Swap by swap with a minibinder for a CesT family chaperone

The target is a CesT family type III secretion system chaperone from Hahella.

Target sequence: MHTYNQFESLLFRFCQRHQIAMIRPDANLHYVVYIDNLAVRCFSQSGSIYLQIDLEELPGAGPEHTQTGKHLMQQSLLDSLQTSSVVALDQQNRVILFQTLPLDDCQLHDLETAMETLANQAEAYGGILGS

Starting binder: MKLIALQKKYKNPGSFLIAVEGRIIPLLEYDKEKNKIYLFPKIKGKEKLSKESKELVDYLIEGAKEGAEKIKKKEGIEVEEKEFEEEIKLN

Predicted complex (target, then binder):
């Protein structure tokens, strides 16, 4: 008998409804779900669901680097008025976009809305990065 | 993955974060309950960063200030500068 935890059950229902193949998780129990050609990394920790998209590195150096960073900062602030998504720069200077949801009361509709929002934001940020 | 694993101690901030020299530094946060934008221009431990990292952080803070001012004028949302009380480390 296969037993899914609460997060896995929710993700499975999402994939079933949207006819998305649910691939086995990696060693850290992270699932990758493709929305069109966009890879969304999905996992749960400490009562929260995390949805993450890895974008490109910031382009250039010096002024170009900081100018693009300023644009990302301004767009992130605008997005935060409507959503709780986060934009981050990792130590490899790669732009990471992610959103968290509380697992306790997360319904399928909540996950669907978060996925759609995150995908739209990734497209917008990709335009800023010039990819 | 370290950015997101550390996020479990850091409530979903609706914010812009940067990982620099083993630290996670928040630069801005929107507080939906108070309808306020917080900027964090005084970063604890900033003097310990390399010159290049300090310059990046300063430029991004300037961008956050510019964006916050535009949103304040357009949406009427208040902007407040704050000191972030905790230093969040990757390790």

All structures and binding effects described here are computed predictions, not measurements.

1. Would ordering G67->A give me a better binder than the starting design? Result: yes, it is predicted to be better. Glycine, in the binder's second helix, only grazes target Q74 and L77, whereas alanine rests against target M73 and Q74. The added methyl probably fills a small gap and may steady the helix. This design becomes the parent, the running best on which new swaps are made.

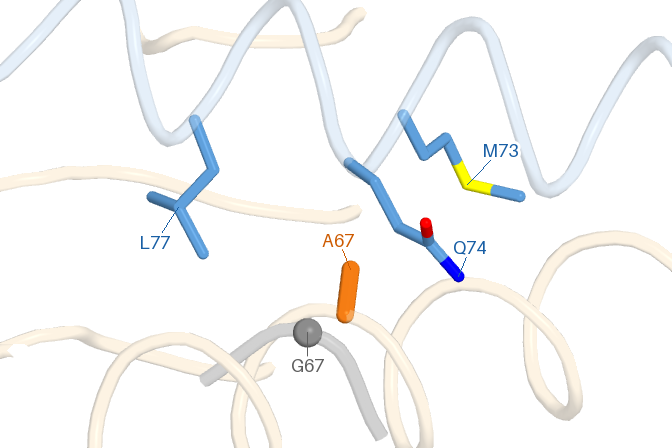
G67->A, with the old residue in gray, the new one in orange, and target M73, Q74 and L77 in blue. In every panel, a dashed line is a polar contact in that particular model; some don't hold up in repeat predictions, and the text doesn't count them.

2. Would L28->I, Y30->F and I37->W make the binder better? Result: probably not; the prediction is far worse. In the parent, these residues on the second and third strands cover target M73, L77, S80 and L81. The variant cannot be placed reliably on the target, so there are no new contacts to compare and no single swap to blame.

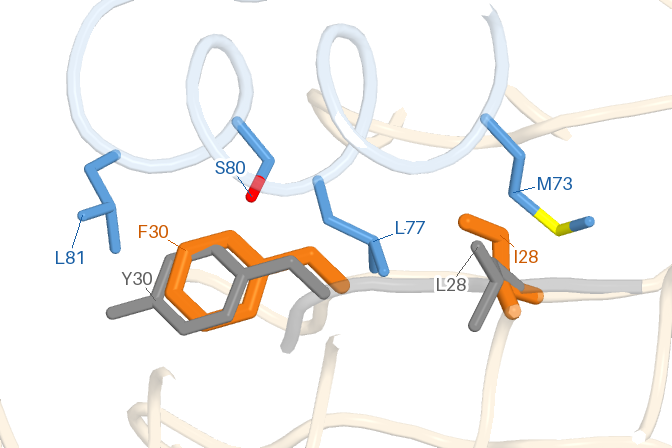
Y30->F and L28->I with target M73, L77, S80 and L81.

3. Would E75->I disrupt binding to the target? Result: yes, predicted binding is weaker. Either side chain reaches target L81 from the second helix, so the local contact does not explain the drop. Losses elsewhere may contribute: binder S15 lets go of target S76 and L77, and binder L60 leaves target M73.

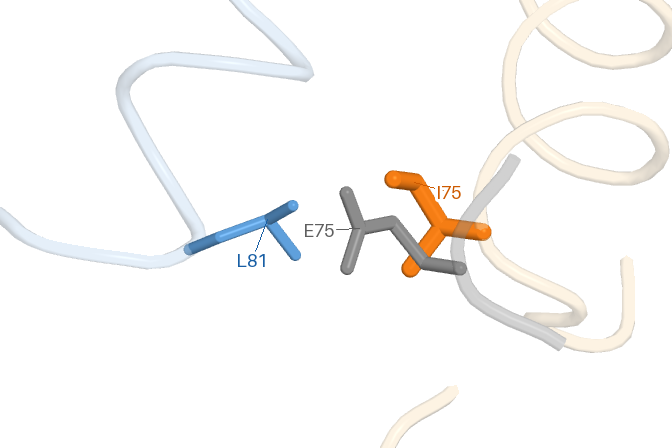
E75->I beside target L81.

4. Is P13->S an upgrade? Result: no, a large predicted downgrade. Proline, in the loop before the binder's first strand, only brushes target V86, yet with serine no dependable bound structure emerges. Proline restricts the backbone, so its value may lie in holding the loop in shape.

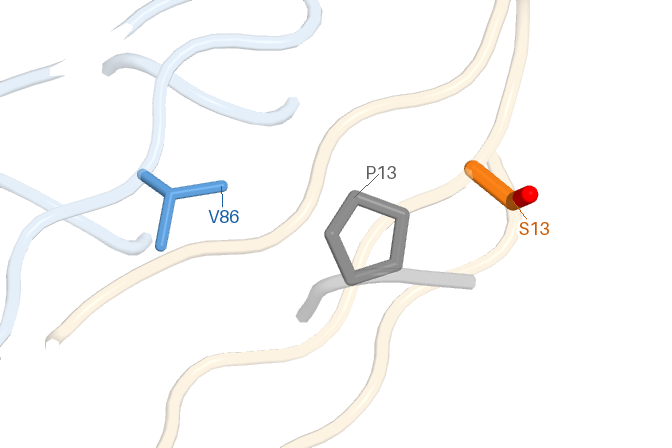
P13->S near target V86, with the variant overlaid on the parent's pose.

5. Any binding penalty from I4->L, K8->Y and L28->Y? Result: none; it's a large predicted bonus. On the second strand, Y28 keeps leucine's contacts with target M73 and L77, leans on S76, and adds hydrogen bonds to S76 and the backbone of S76 and L77. In the first helix, L4 retains target F98 and also reaches A88, while position 8 has no lasting contact before or after. Y28 looks influential, but this trial cannot divide the credit. All three swaps go into the new parent.

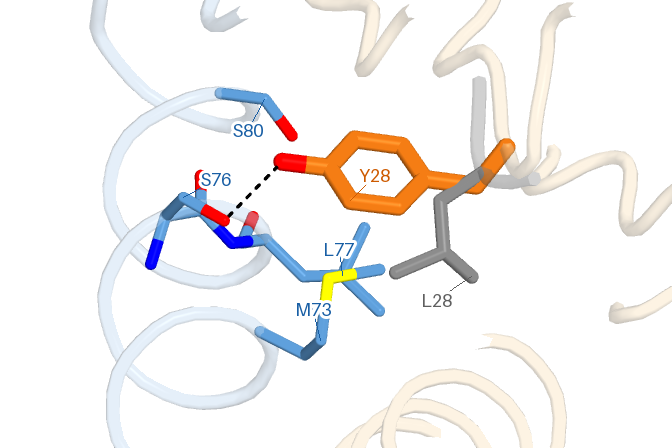
L28->Y with target M73, S76, L77 and S80.

6. Does Y28->A improve complementarity at the interface? Result: no, modelled binding worsens sharply. Alanine loses tyrosine's packing and hydrogen bonds, leaving only a glancing contact with target L77. Binder Y59 also loses hydrogen bonds to the backbone of target T66 and G69. Because this swap comes alone, it is good evidence that the parent relies on Y28.

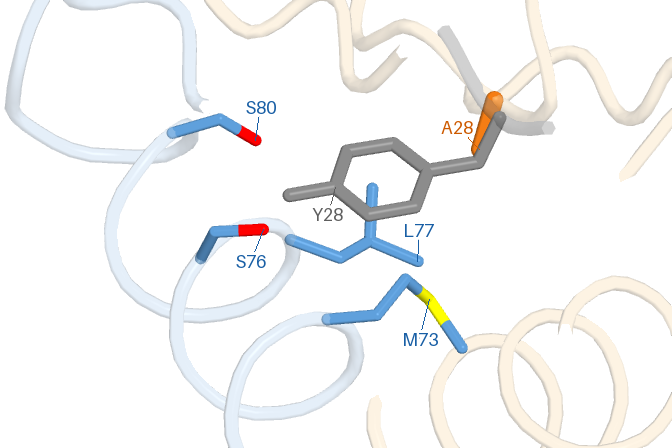
Y28->A with target M73, S76, L77 and S80.

7. Would ordering E21->L, Y30->Q and A67->N give me a better binder than I have now? Result: no, it is expected to be much worse. In the parent, loop residue E21 makes a backbone hydrogen bond to target Q91, Y30 covers target S80 and L81, and A67 sits against target Q74 and L77. The variant has no trustworthy placement. Polar amides at 30 and 67 may suit those leucines poorly, but that is conjecture.

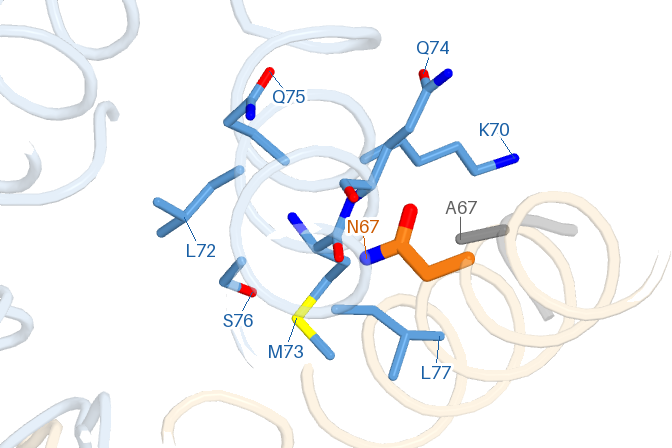
A67->N beside target K70 and L72 through L77, with the variant overlaid on the parent's pose.

8. Would Y28->I, A64->L and E66->D make the binder better? Result: probably not; it looks far worse in the model. I28 holds only target L77, without tyrosine's hydrogen bonds. In the second helix, L64 presses on target M73, which alanine merely skimmed, but the shorter D66 loses the salt bridge to target K70. The binder shifts, and any of the swaps could contribute.

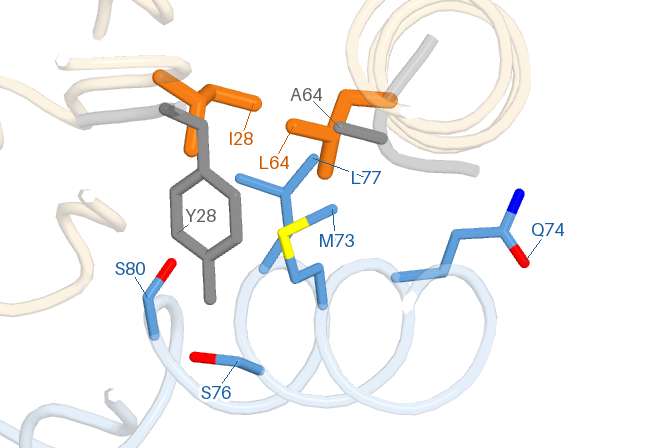
Y28->I and A64->L with target M73, Q74, S76, L77 and S80.

9. Would A5->L, P13->S and I18->V disrupt binding? Result: yes, predicted binding is badly disrupted. The binder moves, and position 5 in its first helix trades target Y50 and F98 for G69. S13 loses target S84, and V18, on the first strand, loses target L89. P13->S was harmful alone in an earlier parent, so it is a plausible contributor.

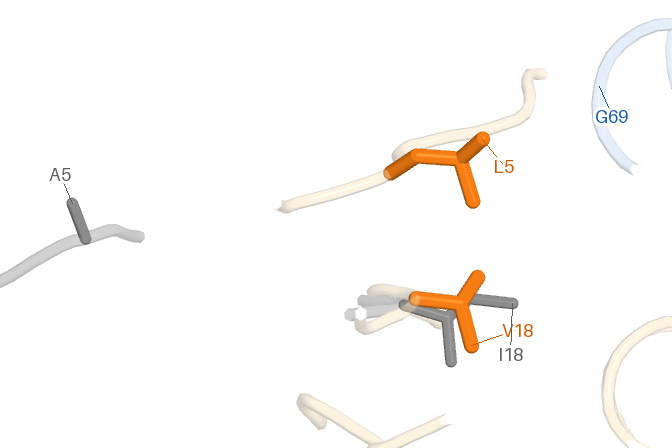
A5->L and I18->V with target G69, the parent overlaid on the variant's pose.

10. Is the combination of A5->L, G14->Q and Y28->N an upgrade? Result: no, a steep computed downgrade. The binder shifts, and L5 leaves target Y50 and F98. In the loop, Q14 gives up glycine's backbone pairing with target S85 for contacts with S80 and T83. N28 retains only target L77, suggesting that a short polar side chain cannot stand in for tyrosine, though the swaps' effects are entangled.

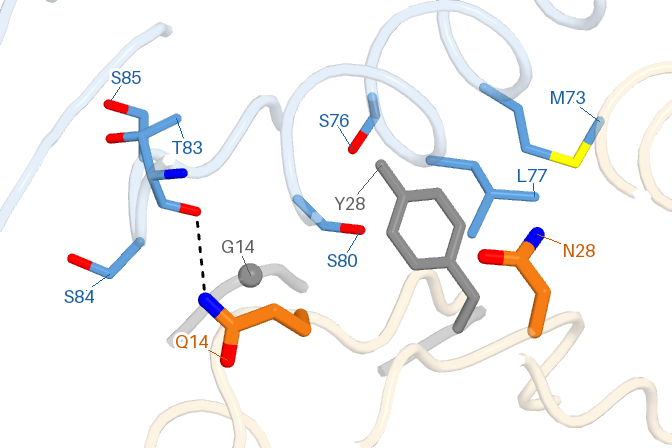
Y28->N and G14->Q with target M73, S76, L77, S80 and T83 through S85.

11. Any binding penalty from S15->I? Result: yes, a predicted penalty. Serine, on the first strand, pairs backbone to backbone with target V87. Isoleucine lies against target V86 instead, and that greasy contact apparently does not repay the lost pairing.

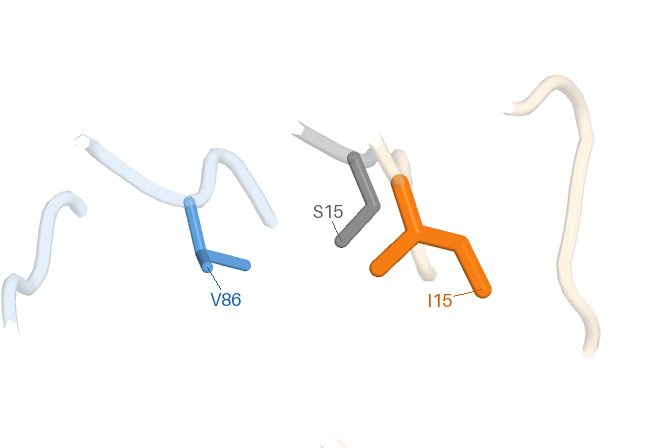
S15->I beside target V86.

12. Does M1->F improve the fit to the target? Result: no, computed binding worsens. The binder's first residue hardly reaches target D90 as methionine and finds no stable partner as phenylalanine. Binder Y59 loses hydrogen bonds to the backbone of target T66 and G69, but the contacts do not show how the swap would cause that.

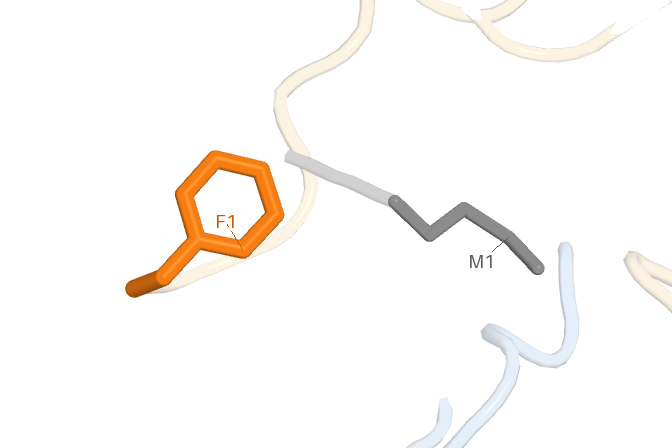
M1->F, with the parent overlaid on the variant's pose and no target residue near enough to draw.

13. Would ordering G14->S, Y28->E and E69->D get me a better binder? Result: no, a worse one is predicted. S14 loses the backbone pairing with target S85. E28 partly mimics tyrosine, touching target M73 and L77 and hydrogen bonding to S76 and the L77 backbone, but it misses the S76 backbone. Binder position 69, in the second helix, stays out of steady contact. The mimicry may explain why the drop is milder than in other trials that replace Y28.

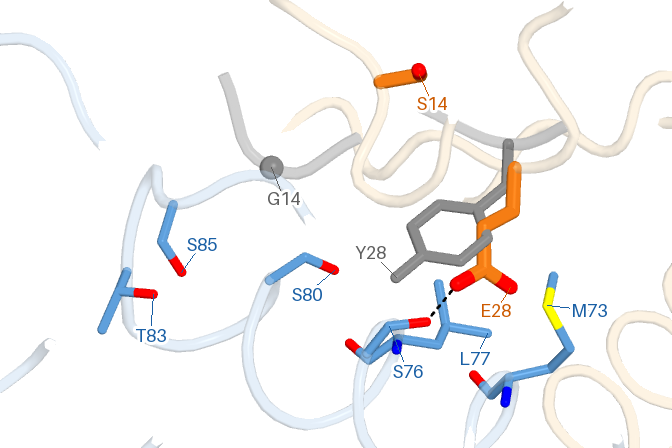
Y28->E and G14->S with target M73, S76, L77, S80, T83 and S85.

14. Would M1->R, F16->I and A64->L make the binder better? Result: probably not; modelled binding is far worse. On the first strand, F16 nestles among target L72, M73 and V87, while isoleucine meets only M73 and S76. R1 finds no steady partner, L64 settles against target M73 and L77, and binder L27 and Y28 both lose target M73. The missing ring or crowding by L64 could each be responsible.

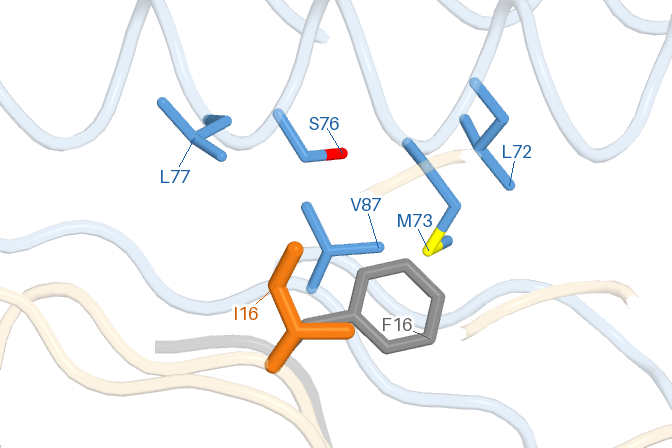
F16->I with target L72, M73, S76, L77 and V87.

15. Would A5->M disrupt binding? Result: no, predicted binding looks about the same. Alanine touches target Y50 and F98, while methionine makes no consistent contact, which suggests that this bit of packing is dispensable. The parent keeps A5.

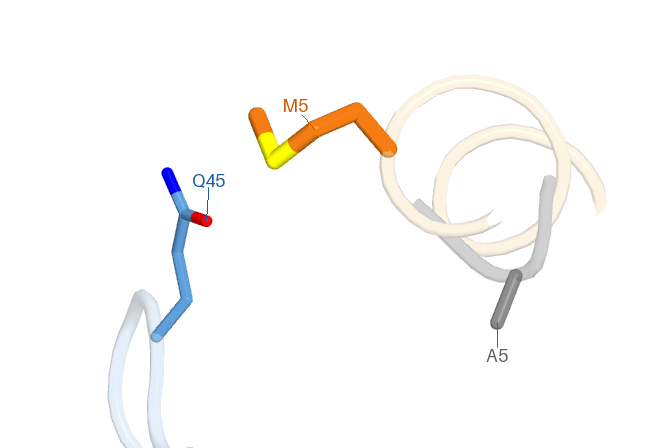
A5->M near target Q45, with the parent overlaid on the variant's pose.

16. Is S15->L an upgrade? Result: no, a major downgrade in the prediction. Leucine loses the backbone pairing with target V87 without gaining a steady contact, and binder G14 comes unpaired from target S85. Together with S15->I, this suggests that bulky hydrophobic side chains here disturb the alignment of the strands.

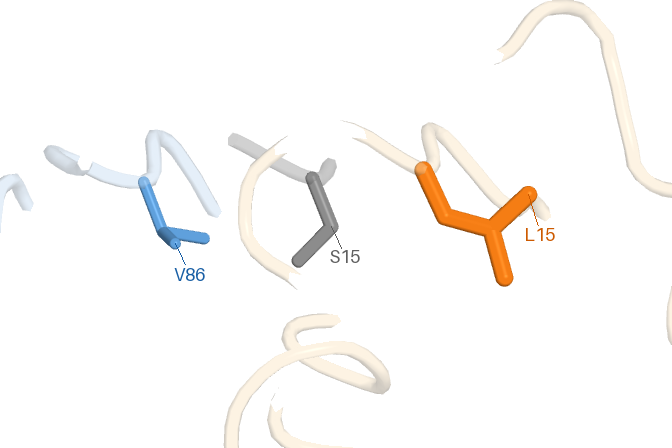
S15->L beside target V86.

17. Any binding penalty from P13->S, A19->H and E85->K? Result: yes, a heavy predicted penalty. The binder docks differently. S13 loses target S84, and H19, on the first strand, loses alanine's backbone pairing with target L89 and its contact with D90. Binder loop position 85 has no steady contact in either form. P13->S is again a suspect, though histidine's bulk may also matter.

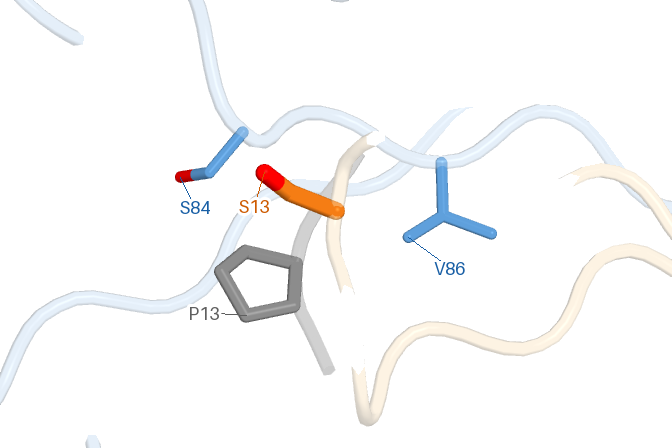
P13->S with target S84 and V86.

The best design overall comes from trial 5 and carries I4->L, K8->Y, L28->Y and G67->A. It is predicted to bind far better than the starting design, and its interface is modelled with confidence.

Final binder: MKLLALQYKYKNPGSFLIAVEGRIIPLYEYDKEKNKIYLFPKIKGKEKLSKESKELVDYLIEGAKEAAEKIKKKEGIEVEEKEFEEEIKLN

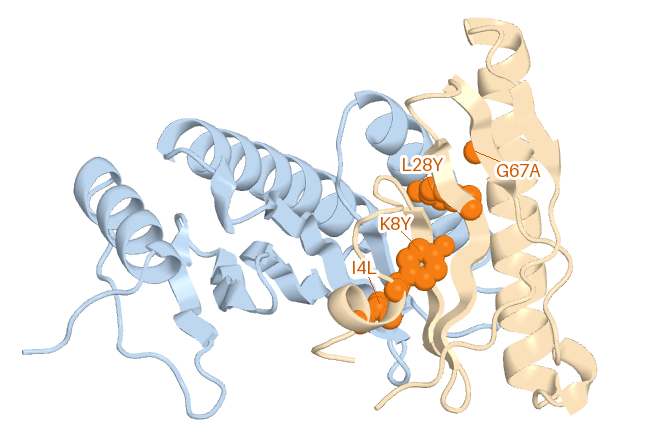
The final complex, with the target in pale blue, the binder in pale orange, and side chains changed from the start as orange spheres.

What does this target want from a binder? The predictions favor backbone pairing with target S85, V87 and L89, supplied by binder G14, S15, L17 and A19. They prefer proline at 13 leading into that stretch and a small serine at 15. Glycine at 14, an aromatic ring at 16 and alanine at 19 also look worth keeping, though they were changed only alongside other swaps.

Along the target's helical face, the predictions favor hydrophobic cover for M73, L77 and L81, combined with well-placed hydrogen bonds. Tyrosine at binder position 28 provides both, and alanine beats glycine at 67. Binder Y30, L60 and I71 extend the cover, Y59 hydrogen bonds to the target backbone, and E66 forms a salt bridge with target K70, although no trial isolates their contributions.

The predictions argue against shrinking binder Y28, replacing P13 with serine, or putting a bulky hydrophobic residue at 15. Extra hydrophobic bulk is no shortcut elsewhere either: it brings no predicted gain at binder positions 1, 5 or 75.